Target: DUF5071 domain-containing protein from Bacillaceae

Target sequence: MPLLPSLLEWIQDMNWPISEEVAELLLTFPKEIVPLIKDVLATNDDVWKYWCLEILVKRLPKELRKEFKVDLIRLVERSTADEKLEELDEIAYEILQMT

Starting minibinder: PPNRELTREERQGEAGIAVDLDDLIRLAGFALAMIDPNKKTEETEKLLLFAYLILRIIENQLKKVTSPEFDSFRKQYEEFKAILEAKIATFEAN

Nothing here has been measured: every structure and every effect on binding is a computed prediction.

The first variant changes binder arginine 11 to lysine, in helix 1, where the arginine has no steady contact with the target. Predicted affinity is lower than for the starting design, which remains the parent, the best design so far. The lysine finds no lasting partner either, so the contacts do not explain the drop.

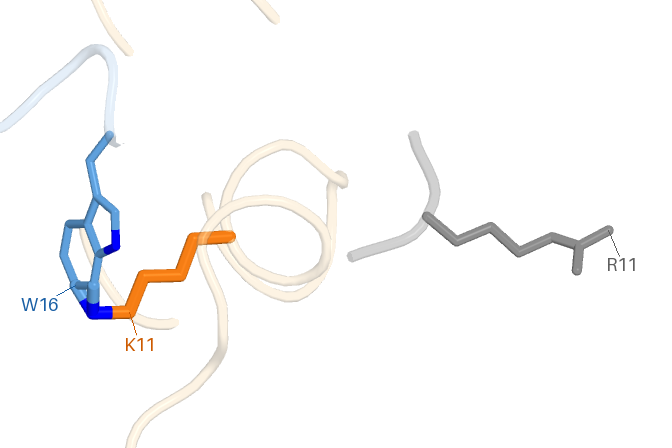
Arginine 11 to lysine near target Trp16, with the old binder laid onto the new pose, the old side chain gray, the new one orange and the target blue. Here and below, any dashes link polar atoms that lie close in one sampled model; the text follows the consensus of the predictions, so the two can differ.

In binder helix 3, isoleucine 57 to arginine replaces a side chain that rests against target Glu21 and Leu25. The variant is predicted to bind far worse and is dropped. It cannot be placed on the target with confidence, but a long, charged side chain probably suits the hydrophobic surface of Leu25 poorly, even with a glutamate nearby.

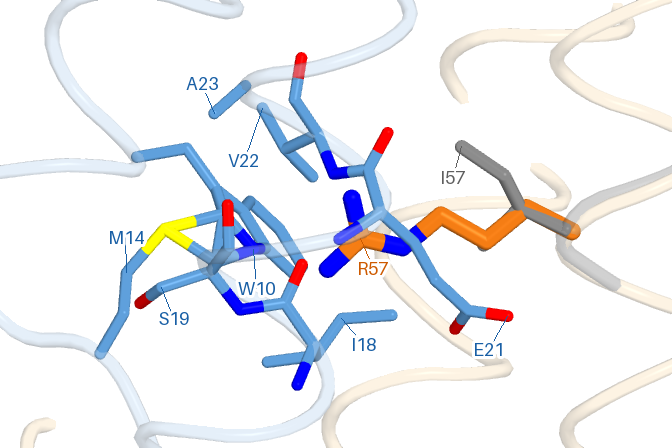
Isoleucine 57 to arginine, laid onto the parent's pose, among target residues including Ile18, Glu21 and Val22.

Isoleucine 57 to valine shortens the same binder side chain beside target Glu21 and Leu25. Predicted affinity falls steeply, and the isoleucine stays. Again no reliable bound structure emerges. Valine is also hydrophobic and branched, which suggests that this position needs the reach of isoleucine as well as its nonpolar character.

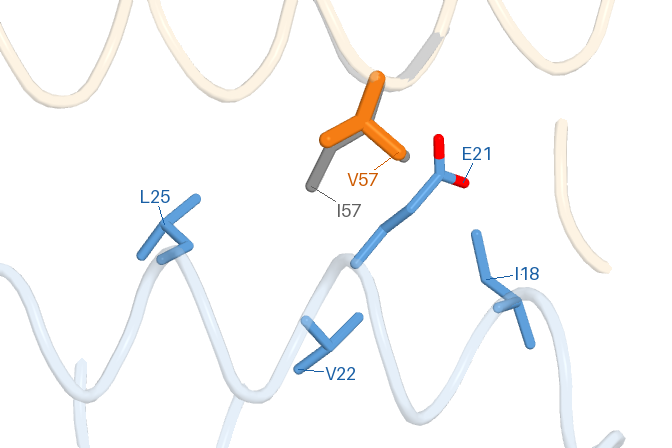
Isoleucine 57 to valine, laid onto the parent's pose, with target Ile18, Glu21, Val22 and Leu25.

Phenylalanine 30 to glutamate, in binder helix 2, puts an acid in place of a ring that touches target Leu3. Predicted affinity rises sharply, and this variant becomes the parent. Glu30 still touches Leu3, while further along the helix binder Val19 meets target Trp16 and binder Asp20 meets target Pro17. The glutamate may lay its methylene groups against the leucine and leave its charge in water, letting the helix settle differently.

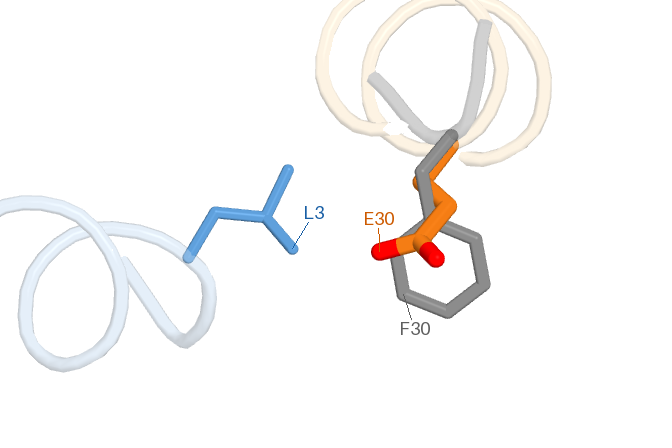
Phenylalanine 30 to glutamate beside target Leu3.

At the binder's N-terminus, proline 1 to asparagine alters a loop residue that only grazes target Glu9. Predicted affinity is about the same, so the parent is kept. Asn1 makes a backbone hydrogen bond to Glu9 and lies against target Trp10 and Trp16. Binder Ile17 gains contact with target Pro17 as binder Asp20 loses it, and these changes may roughly cancel.

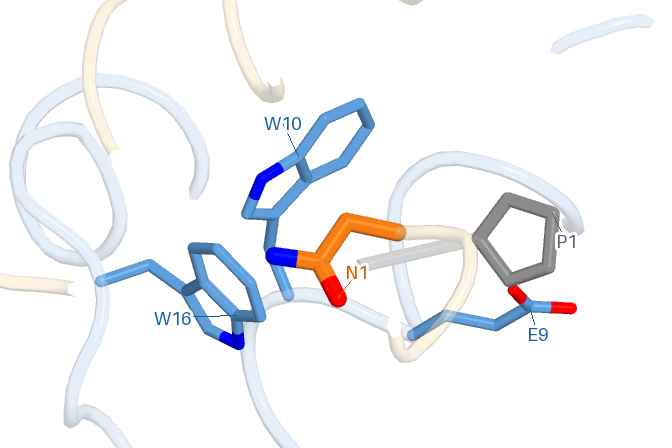
Proline 1 to asparagine with target Glu9, Trp10 and Trp16.

Lysine 64 to methionine removes a charge from binder helix 3, at a position with no consistent target contact. The mutation is expected to hurt binding and is not kept. Met64 does not engage the target either, and binder Val19 and Asp20 part from target Trp16 and Pro17, respectively. Any effect is presumably indirect.

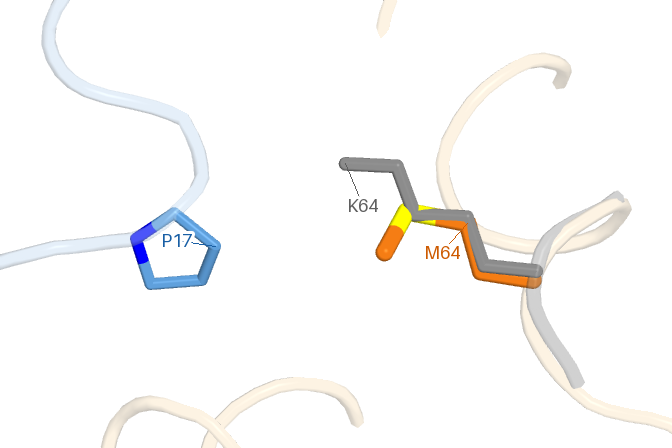
Lysine 64 to methionine, shown with target Pro17.

In binder helix 1, glutamine 12 to valine replaces a residue that hydrogen bonds to the backbone of target Asn15. The variant is predicted to bind about as well as the parent, which stays. Val12 loses the bond and just brushes target Pro17. The same Val19 and Asp20 contacts disappear as in the previous variant, so neither they nor the hydrogen bond seem decisive.

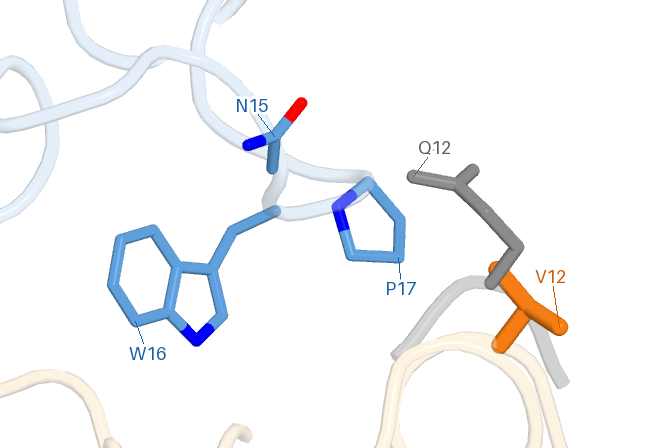
Glutamine 12 to valine beside target Asn15, Trp16 and Pro17.

Lysine 46 to valine changes a residue of binder helix 3 that lies against target Phe29 and forms a salt bridge with target Glu32. Predicted affinity is much lower, and the lysine is retained. Val46 keeps the Phe29 contact but has neither the length nor the charge to pair with Glu32, the likely cause of the loss. Binder Leu53 also reaches Phe29, while the same Val19 and Asp20 contacts lapse.

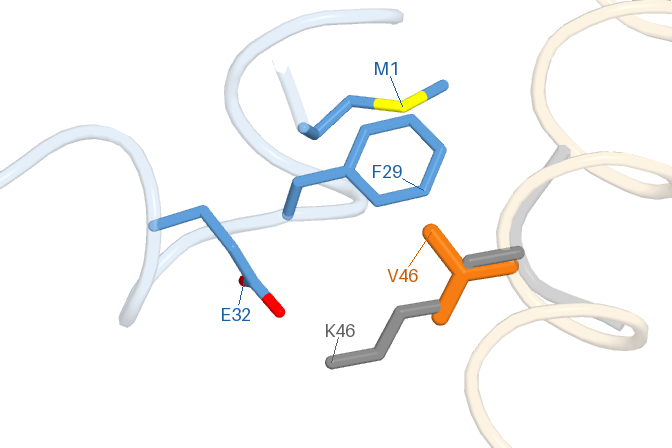
Lysine 46 to valine with target Met1, Phe29 and Glu32.

Glutamine 12 to methionine returns to the binder residue that bonds to the backbone of target Asn15. Predicted affinity hardly moves, and the parent is unchanged. Met12 rests on target Pro17, with the hydrogen bond and those Val19 and Asp20 contacts gone. Since glutamine, valine and methionine fare alike, the position appears tolerant.

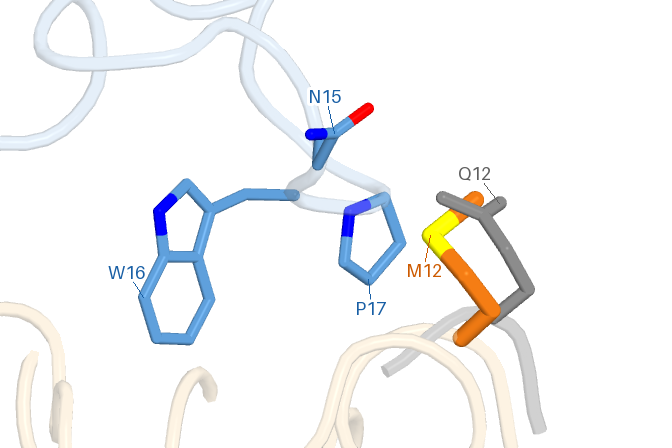
Glutamine 12 to methionine beside target Asn15, Trp16 and Pro17.

Glutamate 30 to tyrosine puts an aromatic ring back where the binder's glutamate touches target Leu3. This variant is predicted to bind worse, so Glu30 stays. The tyrosine also touches Leu3, but the Val19 and Asp20 contacts that arrived with the glutamate are lost. Both rings tried here trail glutamate, suggesting that a smaller or charged side chain matters more than hydrophobic bulk against Leu3.

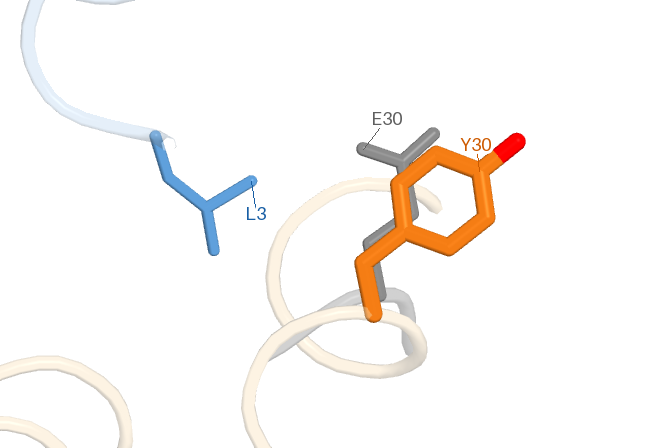
Glutamate 30 to tyrosine beside target Leu3.

Leucine 53 to valine shortens a side chain of binder helix 3 that sits against target Leu25 and Thr28. The mutation is expected to hurt binding badly and is discarded. Val53 reaches only Leu25, and elsewhere binder Glu30 separates from target Leu3 and binder Ile54 from target Leu7. Leucine probably fills a space that seats the surrounding interface, and valine is also less favorable in a helix.

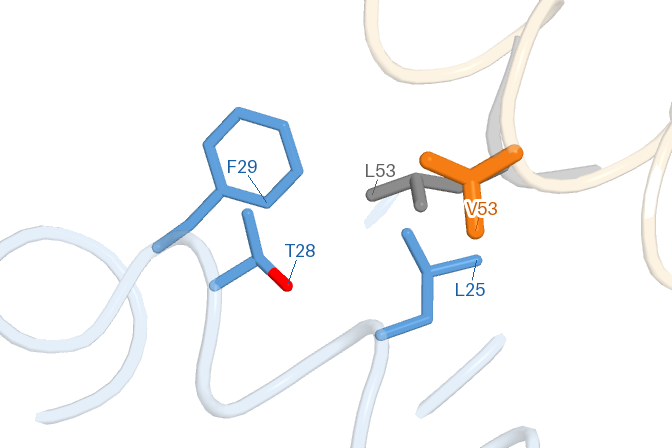
Leucine 53 to valine with target Leu25, Thr28 and Phe29.

Arginine 11 to lysine is now made in the parent carrying Glu30, where the binder's arginine forms a salt bridge with target Asp13 and touches target Trp16. Predicted affinity rises, making this variant the new parent. Lys11 keeps both interactions and adds target Asn15. Binder Pro1 also settles against target Trp10 and Trp16, and binder Ile17 against target Pro17. The same mutation lowers predicted affinity in the starting design, so the slimmer lysine may be an advantage only once helix 1 lies against this target loop.

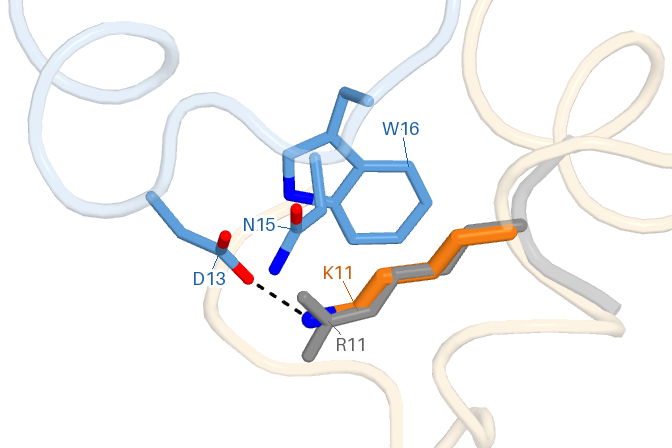
Arginine 11 to lysine with target Asp13, Asn15 and Trp16.

In binder helix 3, asparagine 60 to histidine exchanges a hydrogen-bonding partner of target Glu21. Predicted affinity is essentially level, and the mutation is not carried forward. His60 preserves the bond and also leans on Glu21. Either polar side chain seems able to serve, with little to gain from the extra surface.

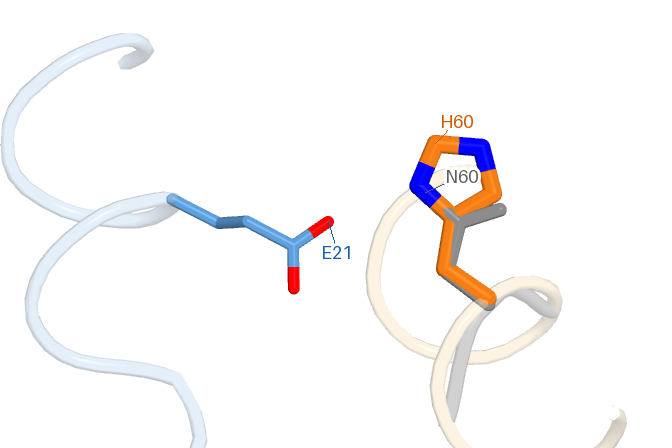
Asparagine 60 to histidine beside target Glu21.

Isoleucine 54 to tryptophan enlarges a residue of binder helix 3 that contacts target Leu7 and Leu25. Predicted affinity falls, and the parent stands. Trp54 touches both leucines and extends to target Trp10 and Val22. At the N-terminus, binder Pro1 trades target Trp16 for Glu9, and binder Pro2 takes up Trp16. The large ring may crowd a site that isoleucine already fits, despite touching more of the target.

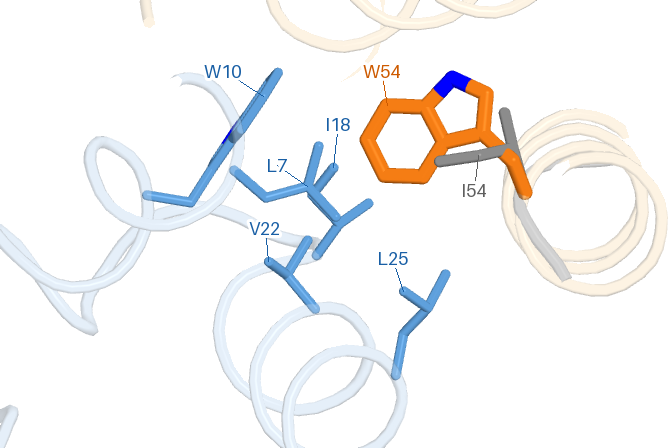
Isoleucine 54 to tryptophan among target Leu7, Trp10, Ile18, Val22 and Leu25.

Proline 1 to leucine changes the binder's first residue, which in this parent lies against target Trp10 and Trp16. The variant is predicted to bind worse and is set aside. Leu1 touches target Glu9 and neither tryptophan. Leaving those rings may be the cost, since asparagine, which reaches both, is tolerated in an earlier parent.

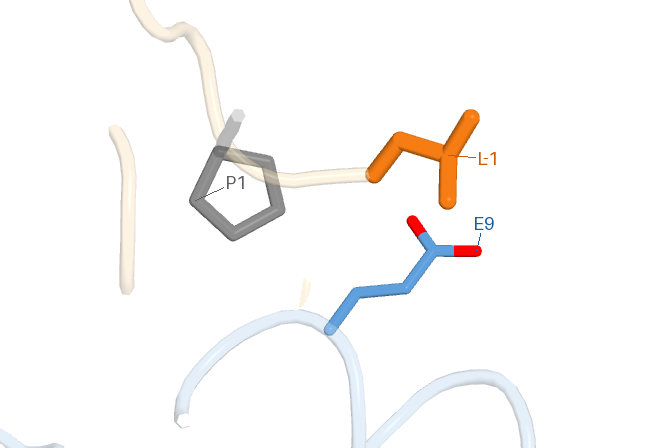
Proline 1 to leucine near target Glu9, with the old binder laid onto the new pose.

Aspartate 20 to alanine trims a residue of binder helix 2 that touches target Trp10, Trp16 and Ile18, with hydrogen bonds to Trp10 and the Ile18 backbone. The mutation is expected to help binding and joins the parent. Ala20 stays against Trp10 and Ile18, and binder Asp23 now supplies a hydrogen bond to Trp10. Binder Pro2 gains both tryptophans, while binder Pro1 leaves Trp16 and binder Leu27 leaves Trp10. Alanine probably avoids the cost of burying a charge among nonpolar side chains, and it favors a helix.

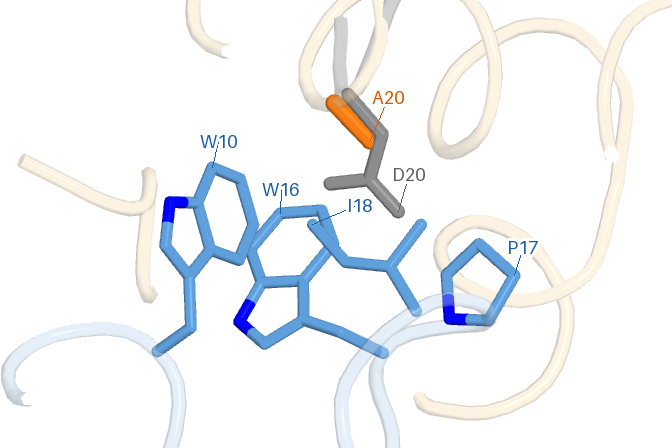
Aspartate 20 to alanine with target Trp10, Trp16, Pro17 and Ile18.

Arginine 8 to proline alters a residue of binder helix 1 that touches target Asn15. Predicted affinity shows no real change, so the arginine remains. Pro8 makes the same contact. Proline often disrupts helices, but it is probably tolerated this close to the start of one.

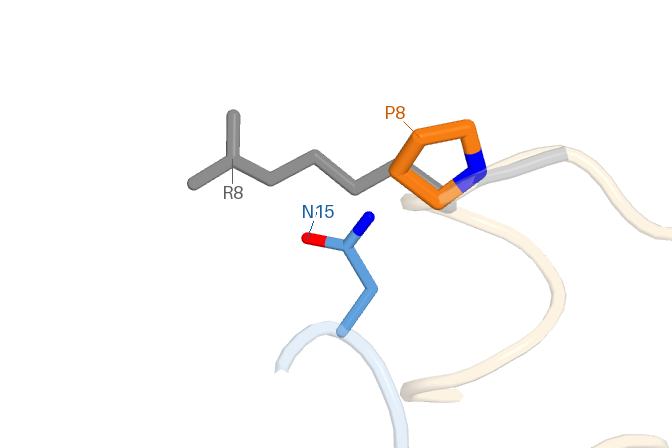
Arginine 8 to proline beside target Asn15.

The best design overall combines phenylalanine 30 to glutamate, arginine 11 to lysine and aspartate 20 to alanine. Its predicted affinity is far higher than that of the starting design, and its interface is modelled with confidence.

Final minibinder: PPNRELTREEKQGEAGIAVALDDLIRLAGEALAMIDPNKKTEETEKLLLFAYLILRIIENQLKKVTSPEFDSFRKQYEEFKAILEAKIATFEAN

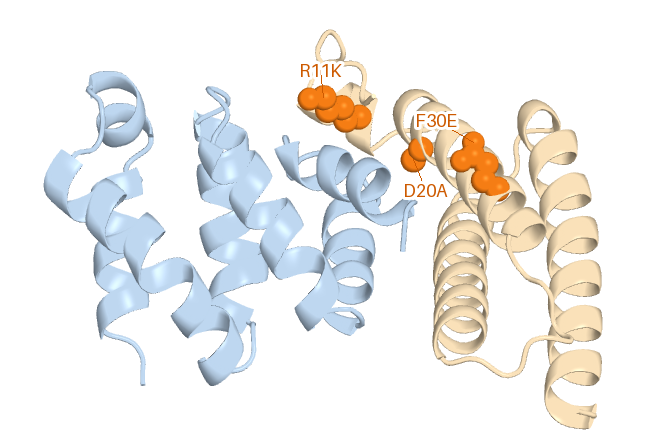
The whole final complex, with the target pale blue, the binder pale orange and the side chains that differ from the start as orange spheres.

Against this target, the predictions favor a closely fitted hydrophobic face on binder helix 3. Binder Phe50, Leu53, Ile54 and Ile57 cover a surface that includes target Leu7, Ile18, Val22, Leu25 and Phe29. Phe50 is not varied, but leucine at 53 and isoleucine at 54 and 57 are preferred to every replacement tried. Polar residues flank this face: binder Lys46 pairs with target Glu32, and either asparagine or histidine at binder position 60 bonds to target Glu21.

On binder helix 2, the predictions favor a small nonpolar residue at 20, against target Trp10 and Ile18, and glutamate at 30, beside target Leu3. With that glutamate present, they favor lysine at binder position 11, paired with target Asp13, and an N-terminus that stays against target Trp10 and Trp16. Binder positions 8 and 12 accept the substitutions tried. The binder changes to avoid are valine at 46, 53 or 57, arginine at 57, tryptophan at 54, an aromatic ring at 30, leucine at 1 and methionine at 64.